# Fitting a nanobody to a DUF1488 family protein

This site on the target, a DUF1488 family protein, poses a mixed chemical problem. Its helices and loops place charged side chains beside hydrophobic ones, so a binder must cover greasy surface without leaving buried polar groups unpartnered.

Target sequence: MNIYRHTFTAVCPNDAEVIVYSLEIRSPQMILVEHIKTATALIKEGYQEQIADELAERFGGDQVIKAVHQGVEIETVRLSG

Starting nanobody: QVQLVESGGGLVQPGGSLRLSCVASGFTFSTYSHAFMGWFRQAPGKEREGLSQISVRSDGLTSYSDSVKGRFTISRDNAKNTVYLQMNSLKPEDTAVYYCVAMIRRSGGNYLYWGQGTQVTVSS

In silico complex, binder last:
Amino acid sequence: MNIYRHTFTAVCPNDAEVIVYSLEIRSPQMILVEHIKTATALIKEGYQEQIADELAERFGGDQVIKAVHQGVEIETVRLSG
Amino acid sequence: QVQLVESGGGLVQPGGSLRLSCVASGFTFSTYSHAFMGWFRQAPGKEREGLSQISVRSDGLTSYSDSVKGRFTISRDNAKNTVYLQMNSLKPEDTAVYYCVAMIRRSGGNYLYWGQGTQVTVSS
């Protein structure tokens, strides 16, 4: 079991604000660090729920994405089982 | 077995246009719909920059970095297994090697593939 943590940015489609996301992936399978960096570098814009869905589809595992939107902290969880 | 081959780079004057192509082999867009294709670039002395991505699923979601939004357009042709980057209003700061990338998830694995890159030079 590895725990990967990564910070990346993406633009909110609603107000064009640059949002800083904290990503945590808990995975029983090895994920190459370059895959995480590449996937998040291509997520330029999106709603937090859509970003969470994309990352869950790409990597699986149990995932948490955390960000602040207009002063409200949102934590989005995706569990693989 | 997956290979990505870029083409369409070259020398162009400021204000000009180029269309990059990335032909994928070893998987089929229309059959394996859980893939993302994208473009990065790397200029001399700079870090590699992600530019745009597109899902090869029917939903066709796209995104663009602020540095290219409104000037570059990513698109796909599933019948040709090809992703394109239409680059308009080119500037000298767009000079870089442009790389195609594919992210594919299948049962039991995550796969990342890079093309060899194609040089784009914007100069008078």

All structures and outcomes here are computed predictions, untested by experiment. Numbering runs sequentially along each chain, without an antibody scheme. Each variant is built on and compared with the working design, the best one so far.

## R105->Q

Does R105->Q cost us anything in binding to the target?

Prediction: Yes, much of the modelled binding is lost. In CDR3, binder R105 hydrogen-bonds to the backbone of target A56 and E57. With glutamine, no reliable complex emerges, perhaps because a shorter, neutral side chain cannot replace those bonds. Arginine stays.

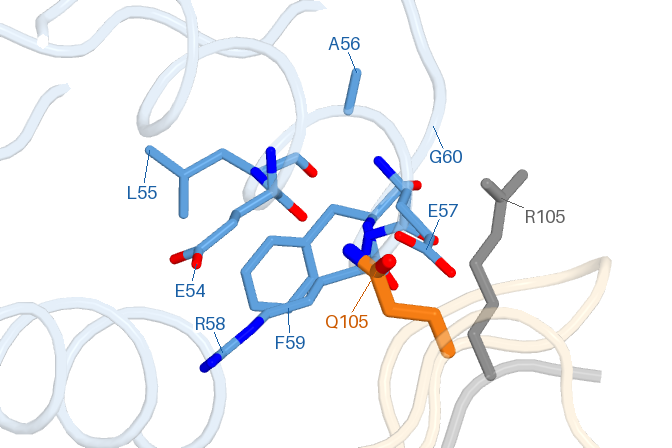
R105->Q overlaid on the earlier pose, with the old side chain gray, the new one orange and target residues, including A56, E57 and R58, blue. Each close-up shows one of several predicted models, with close polar atoms joined by dashes; the discussion ignores those that don't recur across predictions.

## F36->Y

Would F36->Y disrupt binding to the target?

Prediction: No, it enhances predicted binding. In CDR1, binder F36 rests against target E54 and R58. Tyrosine keeps both contacts and adds a hydrogen bond to target E57, suggesting that a hydroxyl suits this charged patch. This variant becomes the working design.

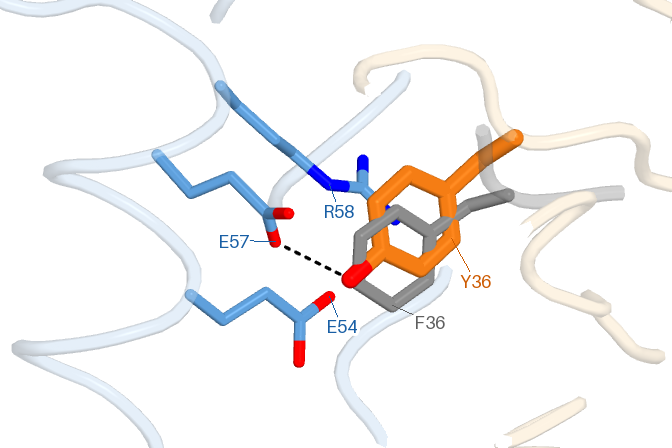
F36->Y beside target E54, E57 and R58.

## M103->Y

With M103->Y, is binding tightened or loosened?

Prediction: Greatly loosened, by the look of the model. Binder M103 in CDR3 nestles against target H35, T38, A39 and L42. Tyrosine leaves the binder's placement uncertain, probably because a rigid ring cannot follow the helix surface as flexible methionine does. The swap is dropped.

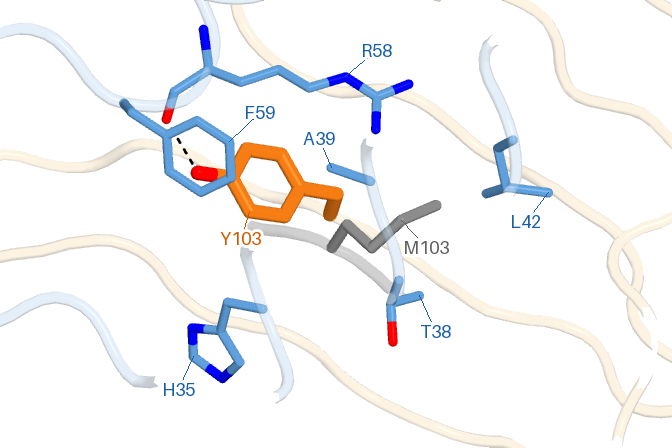
M103->Y among target H35, T38, A39 and L42.

## V101->K

Does V101->K give the target a stronger partner than the working design?

Prediction: No, a far weaker one is expected. Binder V101 in CDR3 only grazes target T38 and L42, yet the lysine variant has no convincing fit. A long, charged side chain may be hard to bury beside this largely nonpolar surface. Valine remains.

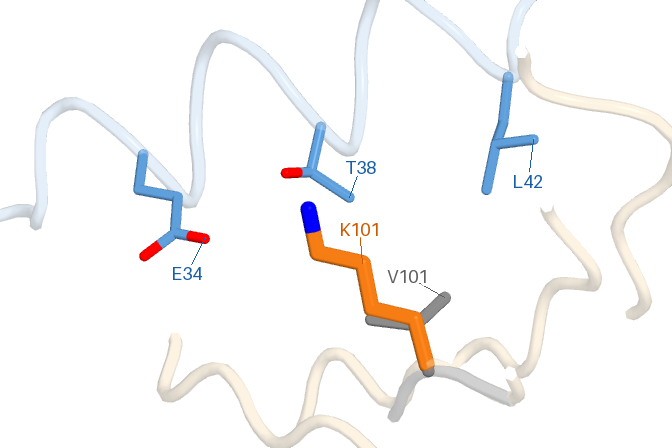
V101->K overlaid on the earlier pose, near target E34, T38 and L42.

## S107->L

Following S107->L, how does the binder compare with the working design?

Prediction: It binds much worse in the model. Binder S107 in CDR3 just brushes target Q29, and with leucine the complex is uncertain. So light a contact does not explain the loss. Serine is kept.

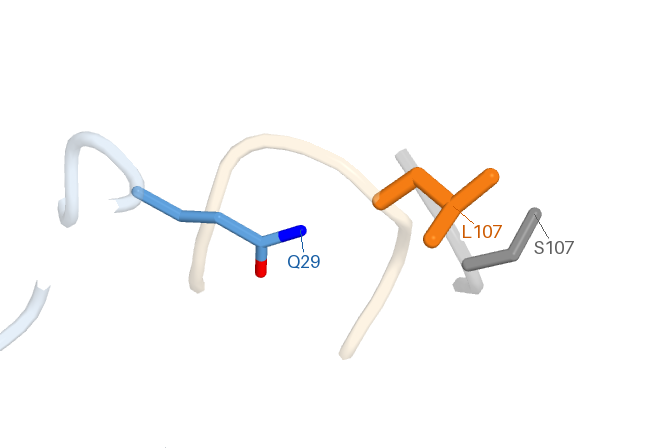
S107->L overlaid on the earlier pose, near target Q29.

## R57->S

Weaker or stronger: the binder with R57->S?

Prediction: Neither, as computed. In CDR2, binder R57 lies against target E57 and forms a salt bridge with it, whereas serine makes no lasting contact. That bridge therefore seems dispensable. With nothing gained, the working design keeps arginine.

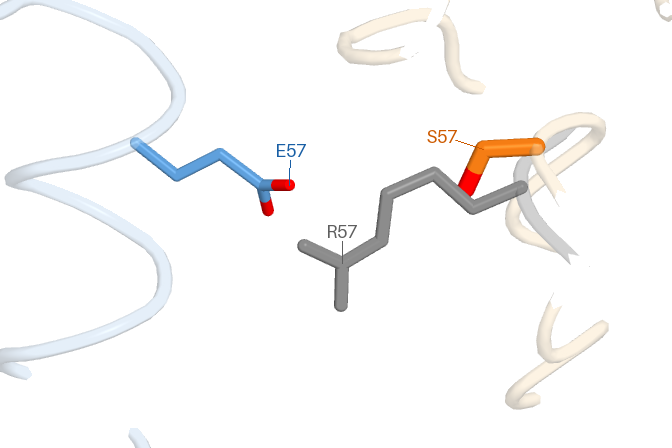
R57->S beside target E57.

## Q53->T

Does Q53->T cost us anything in binding?

Prediction: Yes, the expected cost is large. Binder Q53 in CDR2 leans on target L42 and hydrogen-bonds to target E54 and R58. Threonine yields no dependable complex and may be too short to reach those polar partners. Glutamine stays.

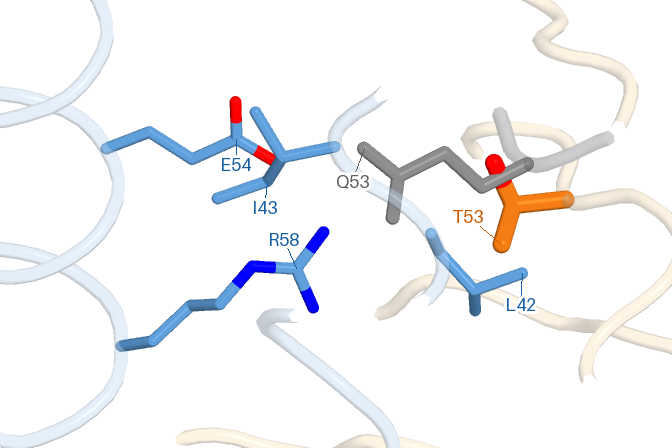
Q53->T with target L42, I43, E54 and R58.

## H34->R + Q53->L

Would H34->R + Q53->L disrupt binding?

Prediction: Yes, modelled binding is badly disrupted. Binder H34 in CDR1 touches target E57, while binder Q53 spans target L42, E54 and R58. The variant cannot be placed reliably. Leucine lacks glutamine's hydrogen-bonding amide, a plausible cause, but the arginine could also contribute. Neither swap is kept.

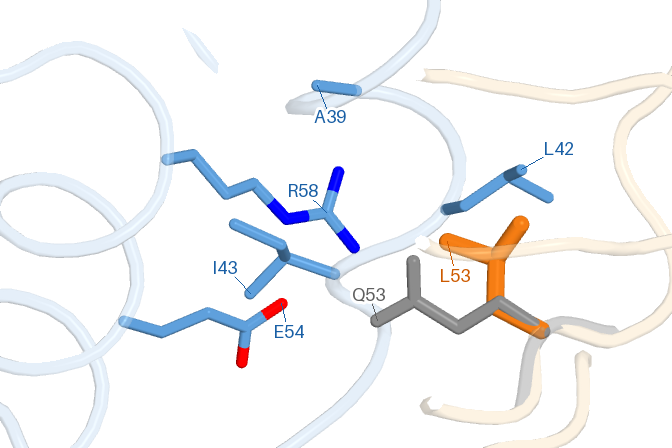
Q53->L overlaid on the earlier pose, near target L42, E54 and R58.

## G38->V

With G38->V, is binding tightened or loosened?

Prediction: Sharply loosened, going by the model. Binder G38 in CDR1 sits just within reach of target L42, and valine leaves no clear binding arrangement. There may be no room here for a branched side chain. Glycine remains.

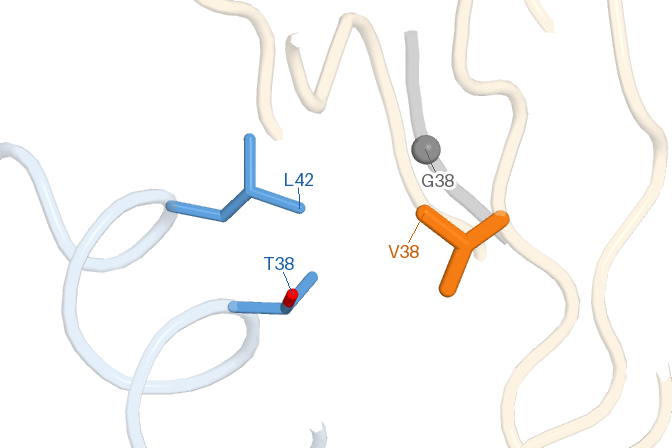
G38->V beside target T38 and L42.

## R105->L + G109->Y

Does R105->L + G109->Y give the target a stronger partner?

Prediction: No, a much weaker one is expected. In CDR3, binder R105 bonds to the backbone of target A56 and E57 and lies along target R58, while binder G109 skims target Q29. The variant has no trustworthy fit. Losing arginine may be enough, as with R105->Q, so tyrosine's effect is unknown. Both swaps are dropped.

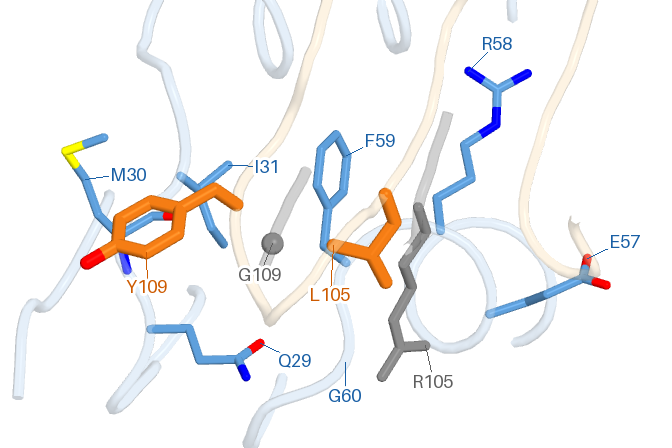
R105->L + G109->Y overlaid on the earlier pose, near target Q29, I31, E57 and R58.

## Y111->N

Following Y111->N, how does the binder compare with the working design?

Prediction: Its computed binding is far worse. Binder Y111 in CDR3 makes only glancing contact with target H35, yet asparagine leaves the complex in doubt. The contacts do not account for this, though the ring might support the loop's shape. Tyrosine stays.

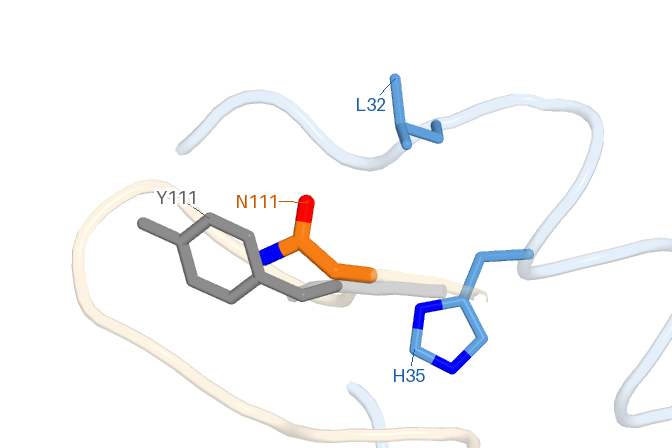
Y111->N overlaid on the earlier pose, near target L32 and H35.

## S33->T

Weaker or stronger: the binder with S33->T?

Prediction: Neither, in the model. At binder position 33 in CDR1, serine and the similar threonine both scarcely reach target E57. Binder Q53 gains a hydrogen bond to the backbone of target L42, without evident benefit. The working design is unchanged.

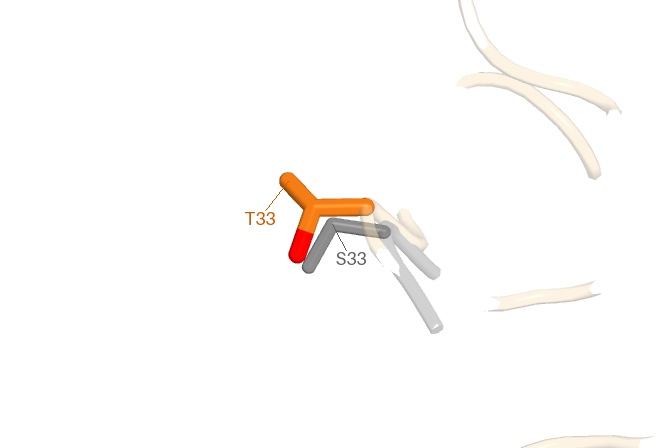
S33->T, with no target residue close enough to draw.

## S33->Y + H34->K

Does S33->Y + H34->K cost us anything in binding?

Prediction: No cost; modelled binding holds about level. In the binder's CDR1, tyrosine gives up serine's faint contact with target E57, while lysine rests on that glutamate as histidine does. This edge of the interface seems tolerant, but neither swap is carried forward.

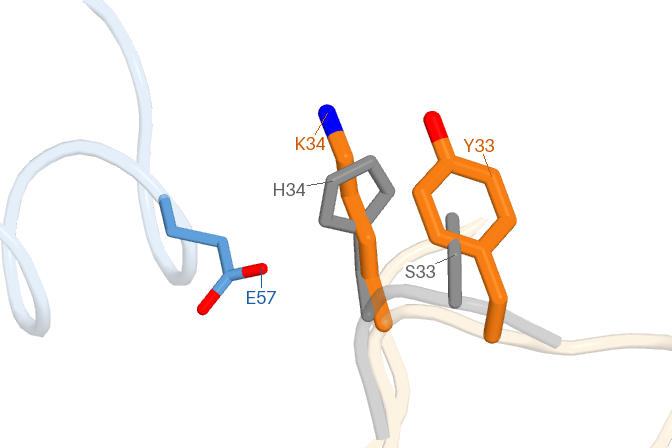
S33->Y + H34->K beside target E57.

## L61->R + R106->D

Would L61->R + R106->D disrupt binding?

Prediction: No, it improves computed binding. Binder L61 in CDR2 has no stable target contact, whereas arginine forms a salt bridge with target E54. Binder position 106 in CDR3 holds no lasting contact before or after.

Elsewhere, binder Q53 gains a hydrogen bond to the backbone of target L42, and binder S63 settles against target K44. Binder R57 loses its bridge to target E57, and binder N110 leaves target F59. A new positive charge beside the acidic helix is a plausible reason for the gain, but neither swap is tested alone. Both enter the working design.

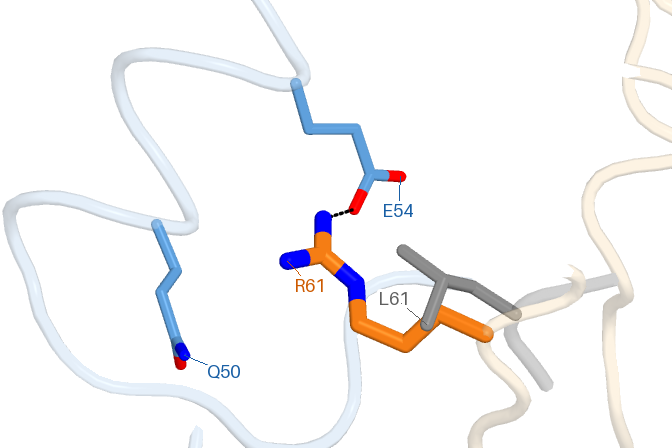
L61->R beside target Q50 and E54.

## R105->M + L112->Y

With R105->M + L112->Y, is binding tightened or loosened?

Prediction: Much loosened, by the look of the model. In CDR3, binder R105 bonds to the backbone of target E57 and contacts target R58 and F59, while binder L112 covers target E34, H35 and T38. No credible complex emerges with the swaps. Methionine cannot replace arginine's hydrogen bond and tyrosine may crowd the helix, but their effects cannot be separated. Neither is kept.

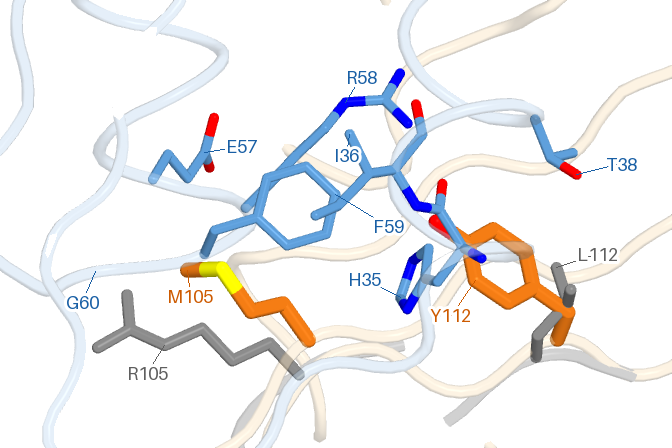
R105->M + L112->Y overlaid on the earlier pose, near target H35, T38, E57, R58 and F59.

## N110->F

Does N110->F give the target a stronger partner than the working design?

Prediction: Yes, a stronger partner is expected. Binder N110 in CDR3 contacts target H35, whereas phenylalanine spreads across target Q29, I31, H35 and F59. Covering this partly hydrophobic patch appears to outweigh the packing lost between binder S63 and target K44, and between binder R105 and target R58. The swap is kept.

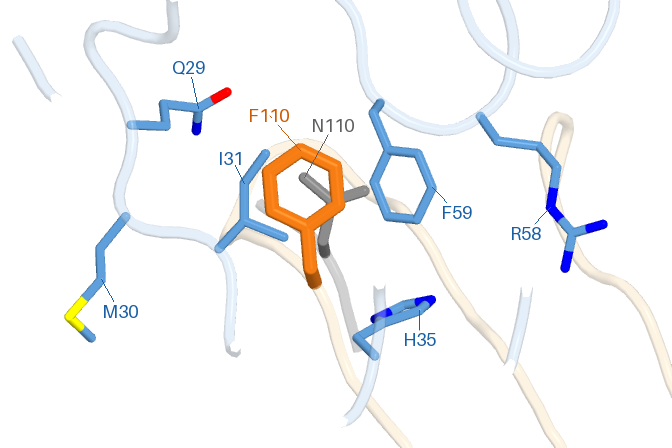
N110->F among target Q29, I31, H35 and F59.

## The resulting design

The best design overall carries F36->Y + L61->R + R106->D + N110->F. It is predicted to bind far better than the start, and its interface is modelled with confidence.

Final sequence: QVQLVESGGGLVQPGGSLRLSCVASGFTFSTYSHAYMGWFRQAPGKEREGLSQISVRSDGRTSYSDSVKGRFTISRDNAKNTVYLQMNSLKPEDTAVYYCVAMIRDSGGFYLYWGQGTQVTVSS

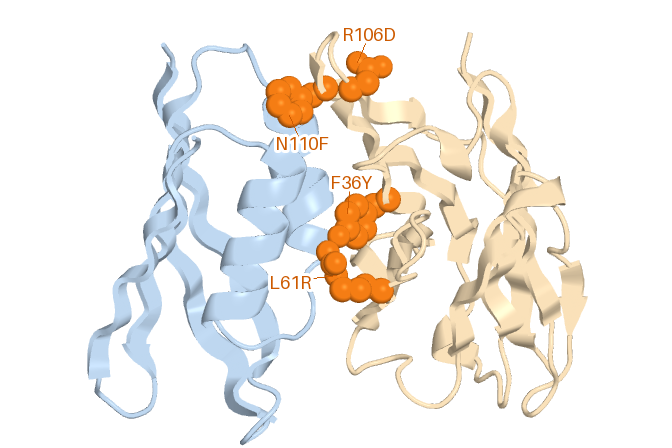
The whole final complex, with the target pale blue, the binder pale orange and side chains that differ from the start as orange spheres.

## What this target wants from a binder

The predictions favor close, mostly hydrophobic packing on the target helix around T38 and L42, supplied by binder F40, V101, M103, L112 and W114. They also favor phenylalanine at binder position 110, extending that cover to target I31 and F59.

Along the charged helix bearing target E54, E57 and R58, they favor polar side chains with reach: binder Q53 and R105 for hydrogen bonds, Y36 for packing, and R61, tested only alongside D106, for a salt bridge. The exact pairings look fluid: in the final model, binder R61 pairs with target E57, and binder Y36 no longer hydrogen-bonds to it. Binder framework residues G50, S63, S65 and K69 meet target L42, K44 and E45, though no variant tests them.

Binder positions 33, 34 and 57 tolerate some change. The predictions argue against replacing binder Q53 or R105, adding bulk at binder G38, M103 or S107, putting lysine at binder V101, or trading the ring of binder Y111 for a small polar group. A residue that hardly contacts the target is not necessarily free to change.